Interviewer: The target is an HD domain-containing protein with this sequence: MTEFDDNWITTHTGKKFHYLDPQPDEIDIVDIAHHLSYLCRFTGAVSGFYSVADHSIRVAELLPPELRLAGLLHDAAEAYINDLSRPVKYTHKLQETEARIGAVIAKKFGVDFSDPRIKEADNILIATEARDLMPNMDGWAELPTPLPTKITPSPPFRIVKAAFLYRFRSYSNG

The starting design is a 76-residue minibinder: SPYGNLSPEDEKIVEKLLKDLKEELGEEAREHPEYVEIIIRRIIRDLAPKLGIDPNSPRFRRIVKQTVKLFLEDLR

This is the structural model for those sequences.
Amino acid sequence: MTEFDDNWITTHTGKKFHYLDPQPDEIDIVDIAHHLSYLCRFTGAVSGFYSVADHSIRVAELLPPELRLAGLLHDAAEAYINDLSRPVKYTHKLQETEARIGAVIAKKFGVDFSDPRIKEADNILIATEARDLMPNMDGWAELPTPLPTKITPSPPFRIVKAAFLYRFRSYSNG
Amino acid sequence: SPYGNLSPEDEKIVEKLLKDLKEELGEEAREHPEYVEIIIRRIIRDLAPKLGIDPNSPRFRRIVKQTVKLFLEDLR
Repeated sequence: MTEFDDNWITTHTGKKFHYLDPQPDEIDIVDIAHHLSYLCRFTGAVSGFYSVADHSIRVAELLPPELRLAGLLHDAAEAYINDLSRPVKYTHKLQETEARIGAVIAKKFGVDFSDPRIKEADNILIATEARDLMPNMDGWAELPTPLPTKITPSPPFRIVKAAFLYRFRSYSNG
Repeated sequence: SPYGNLSPEDEKIVEKLLKDLKEELGEEAREHPEYVEIIIRRIIRDLAPKLGIDPNSPRFRRIVKQTVKLFLEDLR
């Protein structure tokens, strides 16, 4: 008896990504940038398209130079398993799969996602994004003070993808 | 000089930025010139510490202005 043992997905560059046992050579920054630029934050509840790639760029912008690559890549596992809400991930026990993919990404690119300043920057962006793009924040846990700058819907996905890739190369060659 | 009134050090910075930005953003920016200034300013702000530039200084504003100006001229 053969299970359906195709535990892989096709990526934009044509790779087979094995999400139950990911390997570093299956990960490509072009796939990450492409996939994240297509994914809308908040499962699309925002007032206009706002990508995970654009969010990731903004998180990196808040961090000191030594953390910018980690900030840029902190949500990169979502390129392979989607931007799932926390209740969905918890209910379906996807946290382990997400963590495994994240660990392989971290190893491939030489980053560490554990610095609490990354989560702090992410929470500032969440507060700012919710203020500017969500219909309301009713019932939300406390968030830090949002940025004074207003966030508007993302630029076209190709321009965000190109900006993401440029930042990746700039932060990596540092 | 196409670099305006920049110092020689700052001309080299702008020249390197233009080369890199044209290679990485040029094709996509050609279709969406309305985003060029915002995107380039944000990129240079990120790089400012490594370049030894205070992002709140007139020097920063001059480098951004010249980089954006020359980048847009190359898109024509």

Where do they meet?

Designer: The binder's first helix lies along the target's Arg158, Ile159, Ala162, Tyr166 and Arg169. Its second helix reaches the target's Pro155 and Pro156 and a charged patch that includes Glu61, Arg68 and Arg167. Every complex here is a computed model, and every outcome a prediction rather than a measurement.

Interviewer: What does Arg42→Trp + Lys65→Leu do, in the binder's second and third helices?

Designer: It is predicted to be very harmful. Binder Arg42 forms salt bridges with the target's Asp54 and Glu61, while Lys65 has no lasting contact. The variant cannot be placed reliably on the target. Trading a positive charge for a bulky ring is the likelier cause, though the two substitutions are not separated.

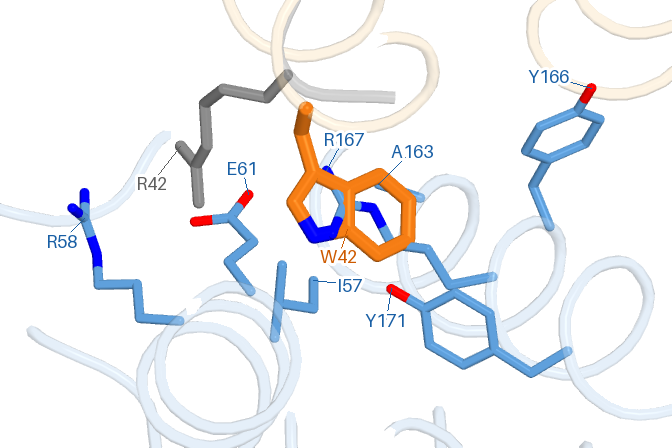
Arg42→Trp is overlaid on the earlier pose, with the old side chain gray, the new one orange and target residues, including Arg58, Glu61 and Arg167, blue. In every panel, a dashed line is a polar contact in that particular model; the description keeps to bonds found in a majority of the models.

Interviewer: What about Asp20→Tyr + Glu28→Asp + Arg42→Gln?

Designer: This too is predicted to be very harmful. In the binder's first helix, Asp20 rests on target Tyr166, and Glu28 on target Arg158, Ile159 and Ala162. Glutamine at 42 stays polar but cannot form arginine's salt bridges. With no dependable pose for the variant, any of the three could be responsible.

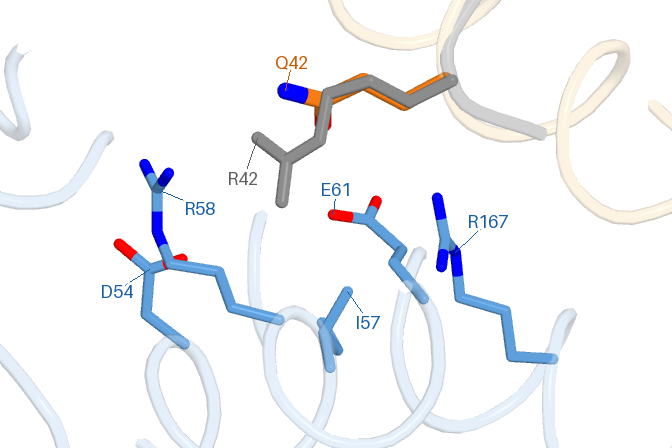
Arg42→Gln is overlaid on the earlier pose near target Asp54, Arg58 and Glu61.

Interviewer: And Leu17→Glu + Asp46→His, in the first and second helices?

Designer: The pair is predicted to be severely harmful. Binder Leu17 only grazes target Tyr166, but Asp46 has a salt bridge to target Arg167 and hydrogen bonds to Arg68 and Tyr171. No clear binding arrangement emerges afterwards. Histidine removes that negative charge, and glutamate may be ill suited to a leucine's place.

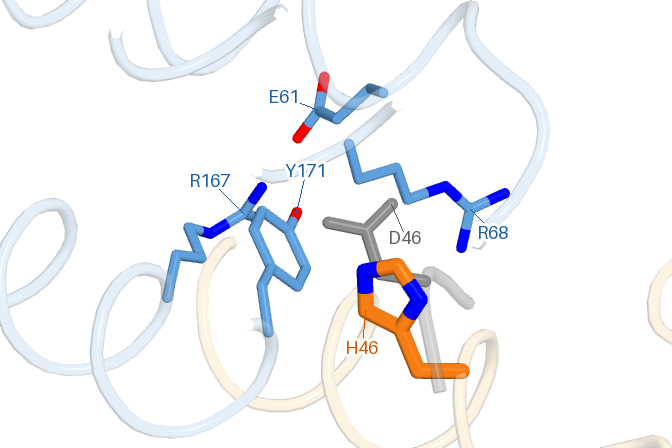
Asp46→His is overlaid on the earlier pose beside target Glu61, Arg68, Arg167 and Tyr171.

Interviewer: How does Glu24→Leu + Arg42→Trp + Ile43→Phe fare?

Designer: It is predicted to be very harmful, so the starting design remains the running best. Binder Glu24 pairs with target Arg169, and Ile43 sits against target Tyr166 and Arg167. The variant removes two salt-bridging side chains and puts two large rings side by side. Its placement is uncertain, so crowding is only a possible explanation.

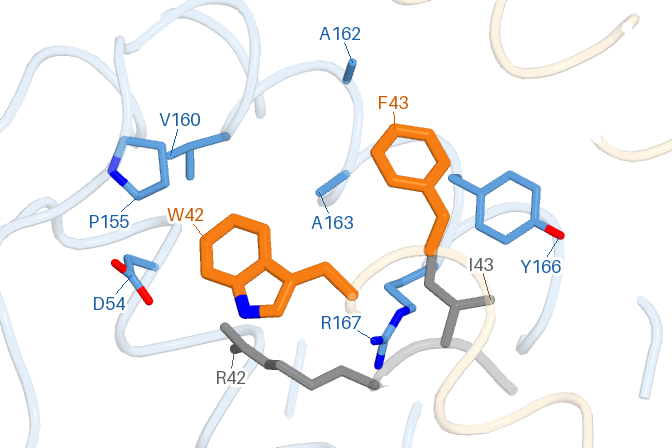
Arg42→Trp and Ile43→Phe appear with target residues including Asp54, Tyr166 and Arg167.

Interviewer: What happens with Leu25→Met + Glu28→Thr, both in the first helix?

Designer: That is predicted to be helpful and becomes the running best. Binder Leu25 touches target Ala162, whereas Met25 reaches Ala163 too, perhaps because a long, flexible side chain fits over these small residues. Thr28 keeps only the contact with target Arg158, which gains a salt bridge from binder Glu31. Binder Asp46 also settles against target Arg167. Either substitution could supply the benefit.

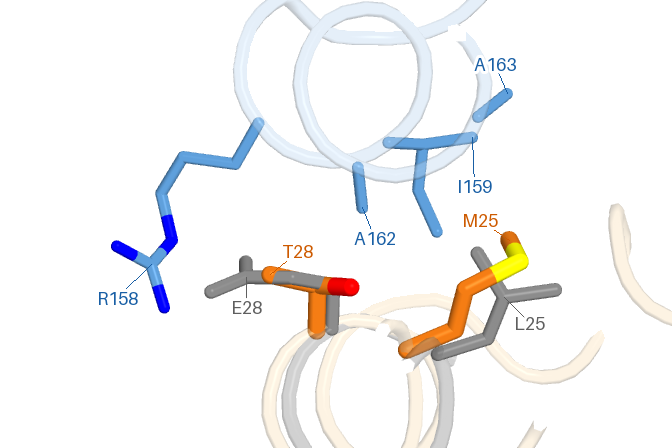
Leu25→Met and Glu28→Thr face target Arg158, Ile159, Ala162 and Ala163.

Interviewer: On that background, what does Leu17→Met do?

Designer: It is predicted to be helpful and is carried forward. Where leucine only brushes target Tyr166, methionine lies against it, and sulfur often interacts favorably with aromatic rings. Binder Asp20 also gains packing against target Arg169, while Asp46 loses its packing against target Arg167. This time the gain belongs to one substitution.

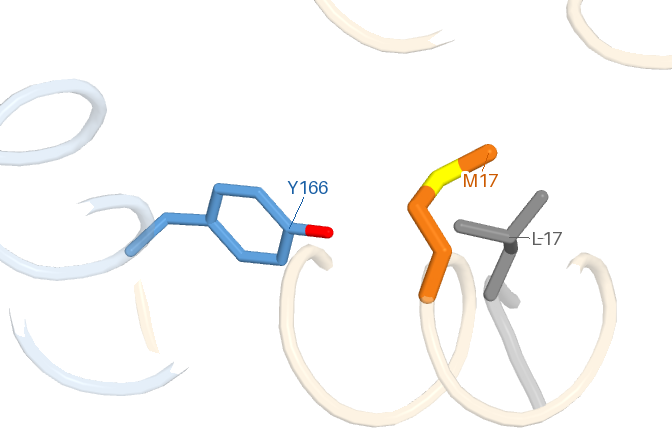
Leu17→Met is shown beside target Tyr166.

Interviewer: What of Lys16→Phe + Asp20→Gly + Ala29→Tyr, along the same helix?

Designer: Together they are predicted to be very harmful. Binder Asp20 lies against target Tyr166 and Arg169 and forms a salt bridge with the latter. Glycine gives up nearly all of that and tends to destabilize helices. Binder Glu23 loses its bridge to Arg169 as well, and Phe16 finds no steady partner. Tyr29 gains packing and a hydrogen bond to the backbone of target Ile159, apparently too little to compensate.

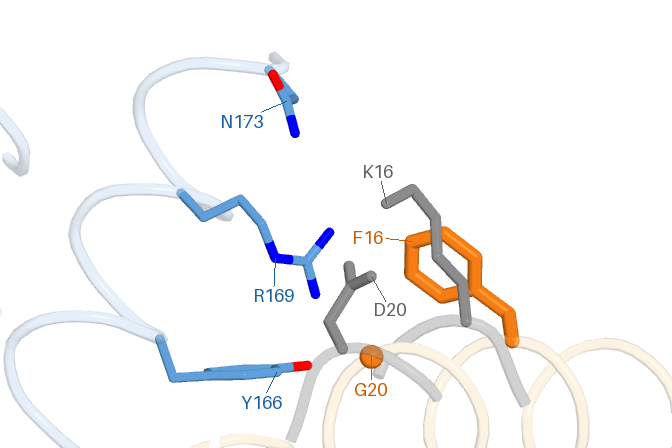
Asp20→Gly and Lys16→Phe appear with target Tyr166, Arg169 and Asn173.

Interviewer: And Lys16→Arg + Asp20→Gln + His32→Asn?

Designer: This variant is predicted to be harmful. Binder Gln20 still touches target Tyr166 and Arg169 but lacks the salt bridge. In the binder's loop, Asn32 keeps histidine's contact with target Ile159 and loses Pro156, while Arg16 makes no lasting contact. The missing charge at 20 or the missing ring at 32 could explain it.

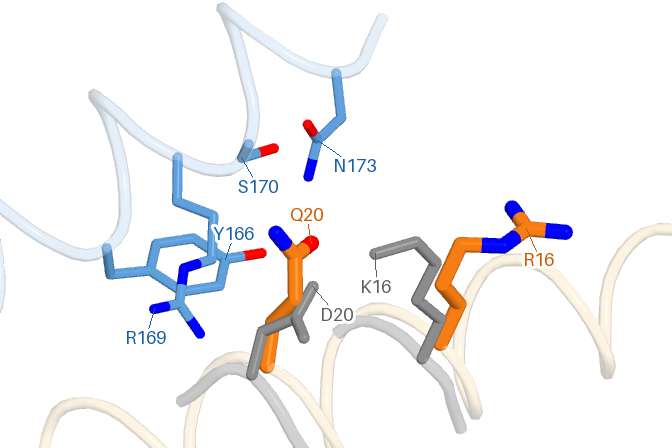
Asp20→Gln and Lys16→Arg are drawn with target Tyr166, Arg169, Ser170 and Asn173.

Interviewer: How about Asp10→Gly + Glu24→Ile + Asp46→Leu?

Designer: The combination is predicted to be helpful, and all three enter the running best. Binder Ile24 gives up the salt bridge to target Arg169, but keeps the packing against Leu165, Tyr166 and Arg169 and adds Ala162. Leu46 trades aspartate's polar links to target Arg68, Arg167 and Tyr171 for a seat against Glu61 and Arg68. Position 10 has no steady contact either way, and binder Thr28 now touches target Ile159. Nonpolar packing may outweigh the lost salt bridges, since even charged side chains offer hydrocarbon stems to lean on.

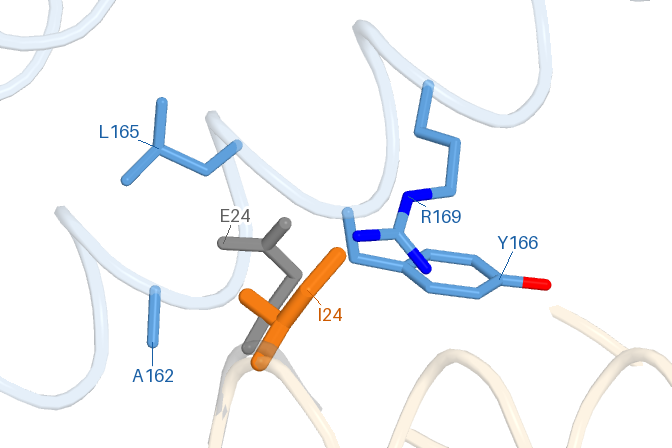
Glu24→Ile sits among target Ala162, Leu165, Tyr166 and Arg169.

Interviewer: What does Ile43→Val do by itself, in the second helix?

Designer: It is predicted to be harmful. Valine is just one carbon smaller and still touches target Tyr166, yet neighboring binder Arg42 stops packing against target Arg58 and Glu61. Isoleucine's extra bulk may help seat this stretch of helix.

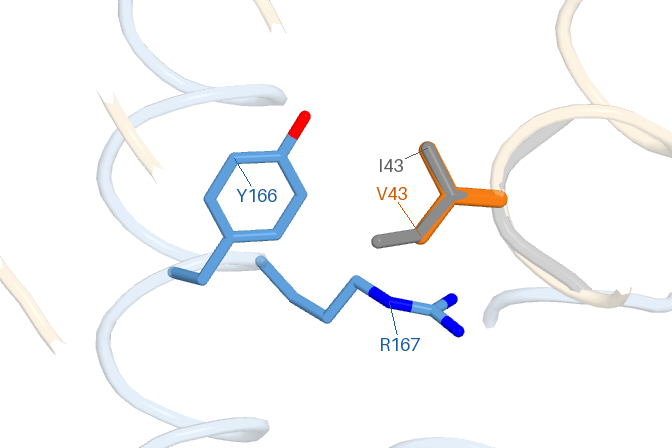
Ile43→Val is shown with target Tyr166 and Arg167.

Interviewer: And Leu21→Ile + Ile24→Gln + Ile43→Thr?

Designer: That set is predicted to be severely harmful. All three binder positions touch target Tyr166 in the running best, and the variant has no trustworthy pose. Making two of them polar while reshaping the third plausibly disrupts the nonpolar cluster around that ring.

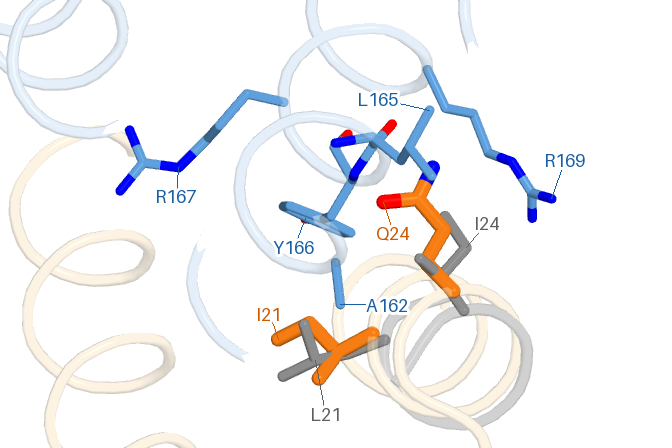
Ile24→Gln and Leu21→Ile are overlaid on the earlier pose near target Leu165, Tyr166 and Arg169.

Interviewer: What comes of Ile24→Glu + Thr28→Glu + Leu46→Gly?

Designer: It is predicted to be very harmful. The glutamates at 24 and 28 form salt bridges with target Arg169 and Arg158, respectively. However, position 28 loses its packing, Gly46 loses leucine's contacts with target Glu61 and Arg68, and binder Glu31 no longer pairs with Arg158. The new bridges seem unable to offset those losses and a possibly looser second helix.

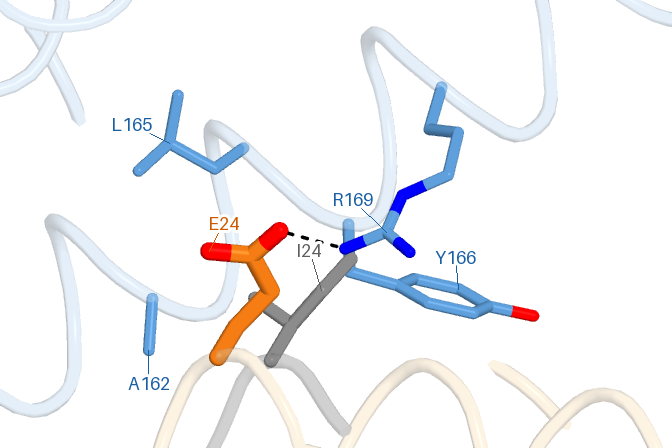
Ile24→Glu faces target Ala162, Leu165, Tyr166 and Arg169.

Interviewer: How does Asp20→Glu + Thr28→Tyr + Arg42→Asp compare?

Designer: Against the running best, it is predicted to be very harmful. Binder Asp42 pairs with target Arg167, but puts a negative charge near Glu61, arginine's former partner. Glu20 loses the salt bridge to target Arg169 despite keeping its charge, Tyr28 loses target Ile159, and binder Leu21 comes off target Tyr166. Some packing appears elsewhere, but repulsion and lost contacts probably dominate.

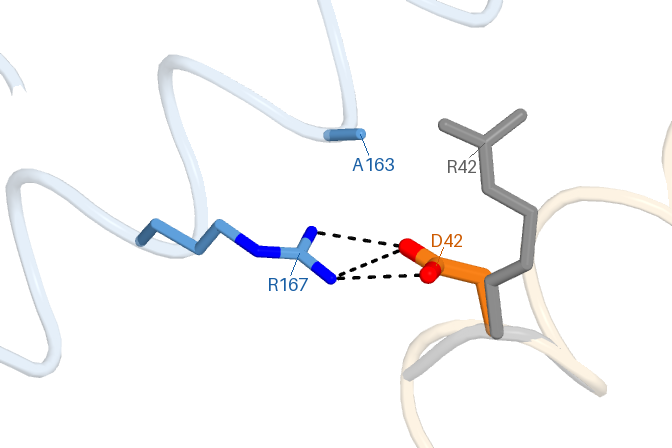
Arg42→Asp appears near target Ala163 and Arg167, with the old binder overlaid on the new pose.

Interviewer: What about Glu23→Gln + Ile24→Thr, neighbors in the first helix?

Designer: They are predicted to be harmful together. At binder position 23, a salt bridge to target Arg169 becomes a hydrogen bond. The smaller, more polar Thr24 keeps target Tyr166 but loses Ala162, Leu165 and Arg169. Both changes could weaken the modeled binding.

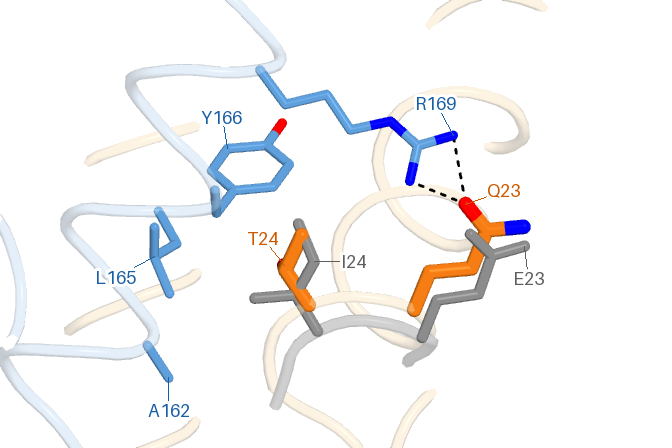
Ile24→Thr and Glu23→Gln are drawn with target Ala162, Leu165, Tyr166 and Arg169.

Interviewer: And Leu21→Met + Thr28→Glu + Asp74→Met?

Designer: This variant is predicted to be helpful and becomes the running best. Binder Met21 keeps the contact with target Tyr166. Glu28 retains threonine's packing against target Arg158 and Ile159, adding Ala162 and a salt bridge to Arg158. Binder Glu27 also pairs with that arginine, and Met25 and Ile39 reach target Ile159, although Tyr35 leaves it. Position 74, in the third helix, has no steady contact before or after. The acidic cluster may help, but Glu28 also appears in a much poorer variant, so its value may depend on its company.

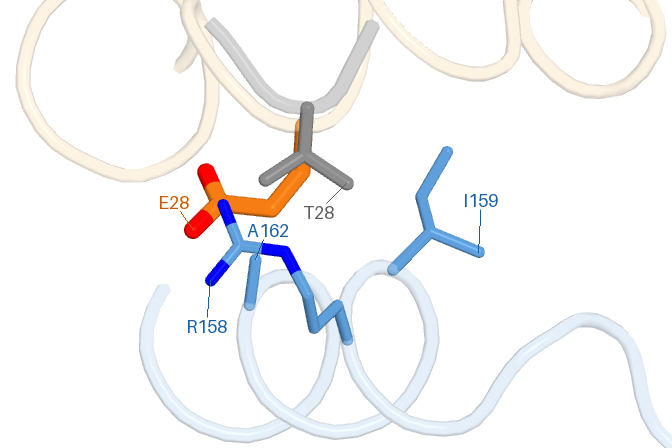
Thr28→Glu is shown beside target Arg158, Ile159 and Ala162.

Interviewer: What does Glu23→Asp + Glu27→Val + Leu46→Ala do?

Designer: It is predicted to be harmful, so the running best stands. Binder Asp23 seems too short to keep the salt bridge to target Arg169, and Val27 has no charge to offer target Arg158. Ala46 loses target Glu61 and scarcely reaches Arg68. The cost cannot be divided among the three.

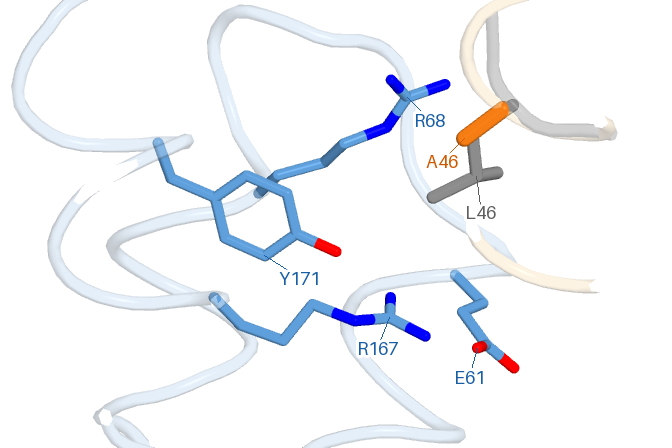
Leu46→Ala appears with target Glu61, Arg68, Arg167 and Tyr171.

Interviewer: Which design is best overall?

Designer: It carries Asp10→Gly + Leu17→Met + Leu21→Met + Glu24→Ile + Leu25→Met + Asp46→Leu + Asp74→Met, with position 28 back at glutamate. It is predicted to be far better than the start, and its interface is modeled with confidence. Its sequence is: SPYGNLSPEGEKIVEKMLKDMKEIMGEEAREHPEYVEIIIRRIIRLLAPKLGIDPNSPRFRRIVKQTVKLFLEMLR

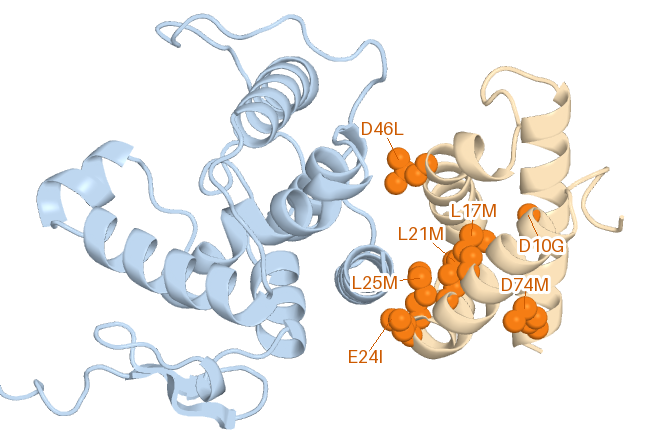
The final complex shows the target in pale blue and the binder in pale orange, with side chains that differ from the start as orange spheres.

Interviewer: So what does this target want from a binder?

Designer: The predictions favor nonpolar side chains over the target's helix from Ile159 to Tyr166, supplied by binder Met21, Ile24, Met25, Ile39 and Ile43. Only two preferences rest on single substitutions: methionine over leucine at 17, and isoleucine over valine at 43. To either side, binder His32 and Tyr35 cover the target's proline-containing loop, and Leu46 leans on target Glu61 and Arg68.

Around that center, they favor complementary charges with suitable reach: binder Asp20 and Glu23 for target Arg169, binder Glu27, Glu28 and Glu31 for target Arg158, and binder Arg42 for target Glu61. On the weaker evidence of combined substitutions, they argue against replacing Asp20 or Arg42, shortening or neutralizing Glu23, putting polar residues at 24 or 43, and trimming Leu46 to alanine or glycine.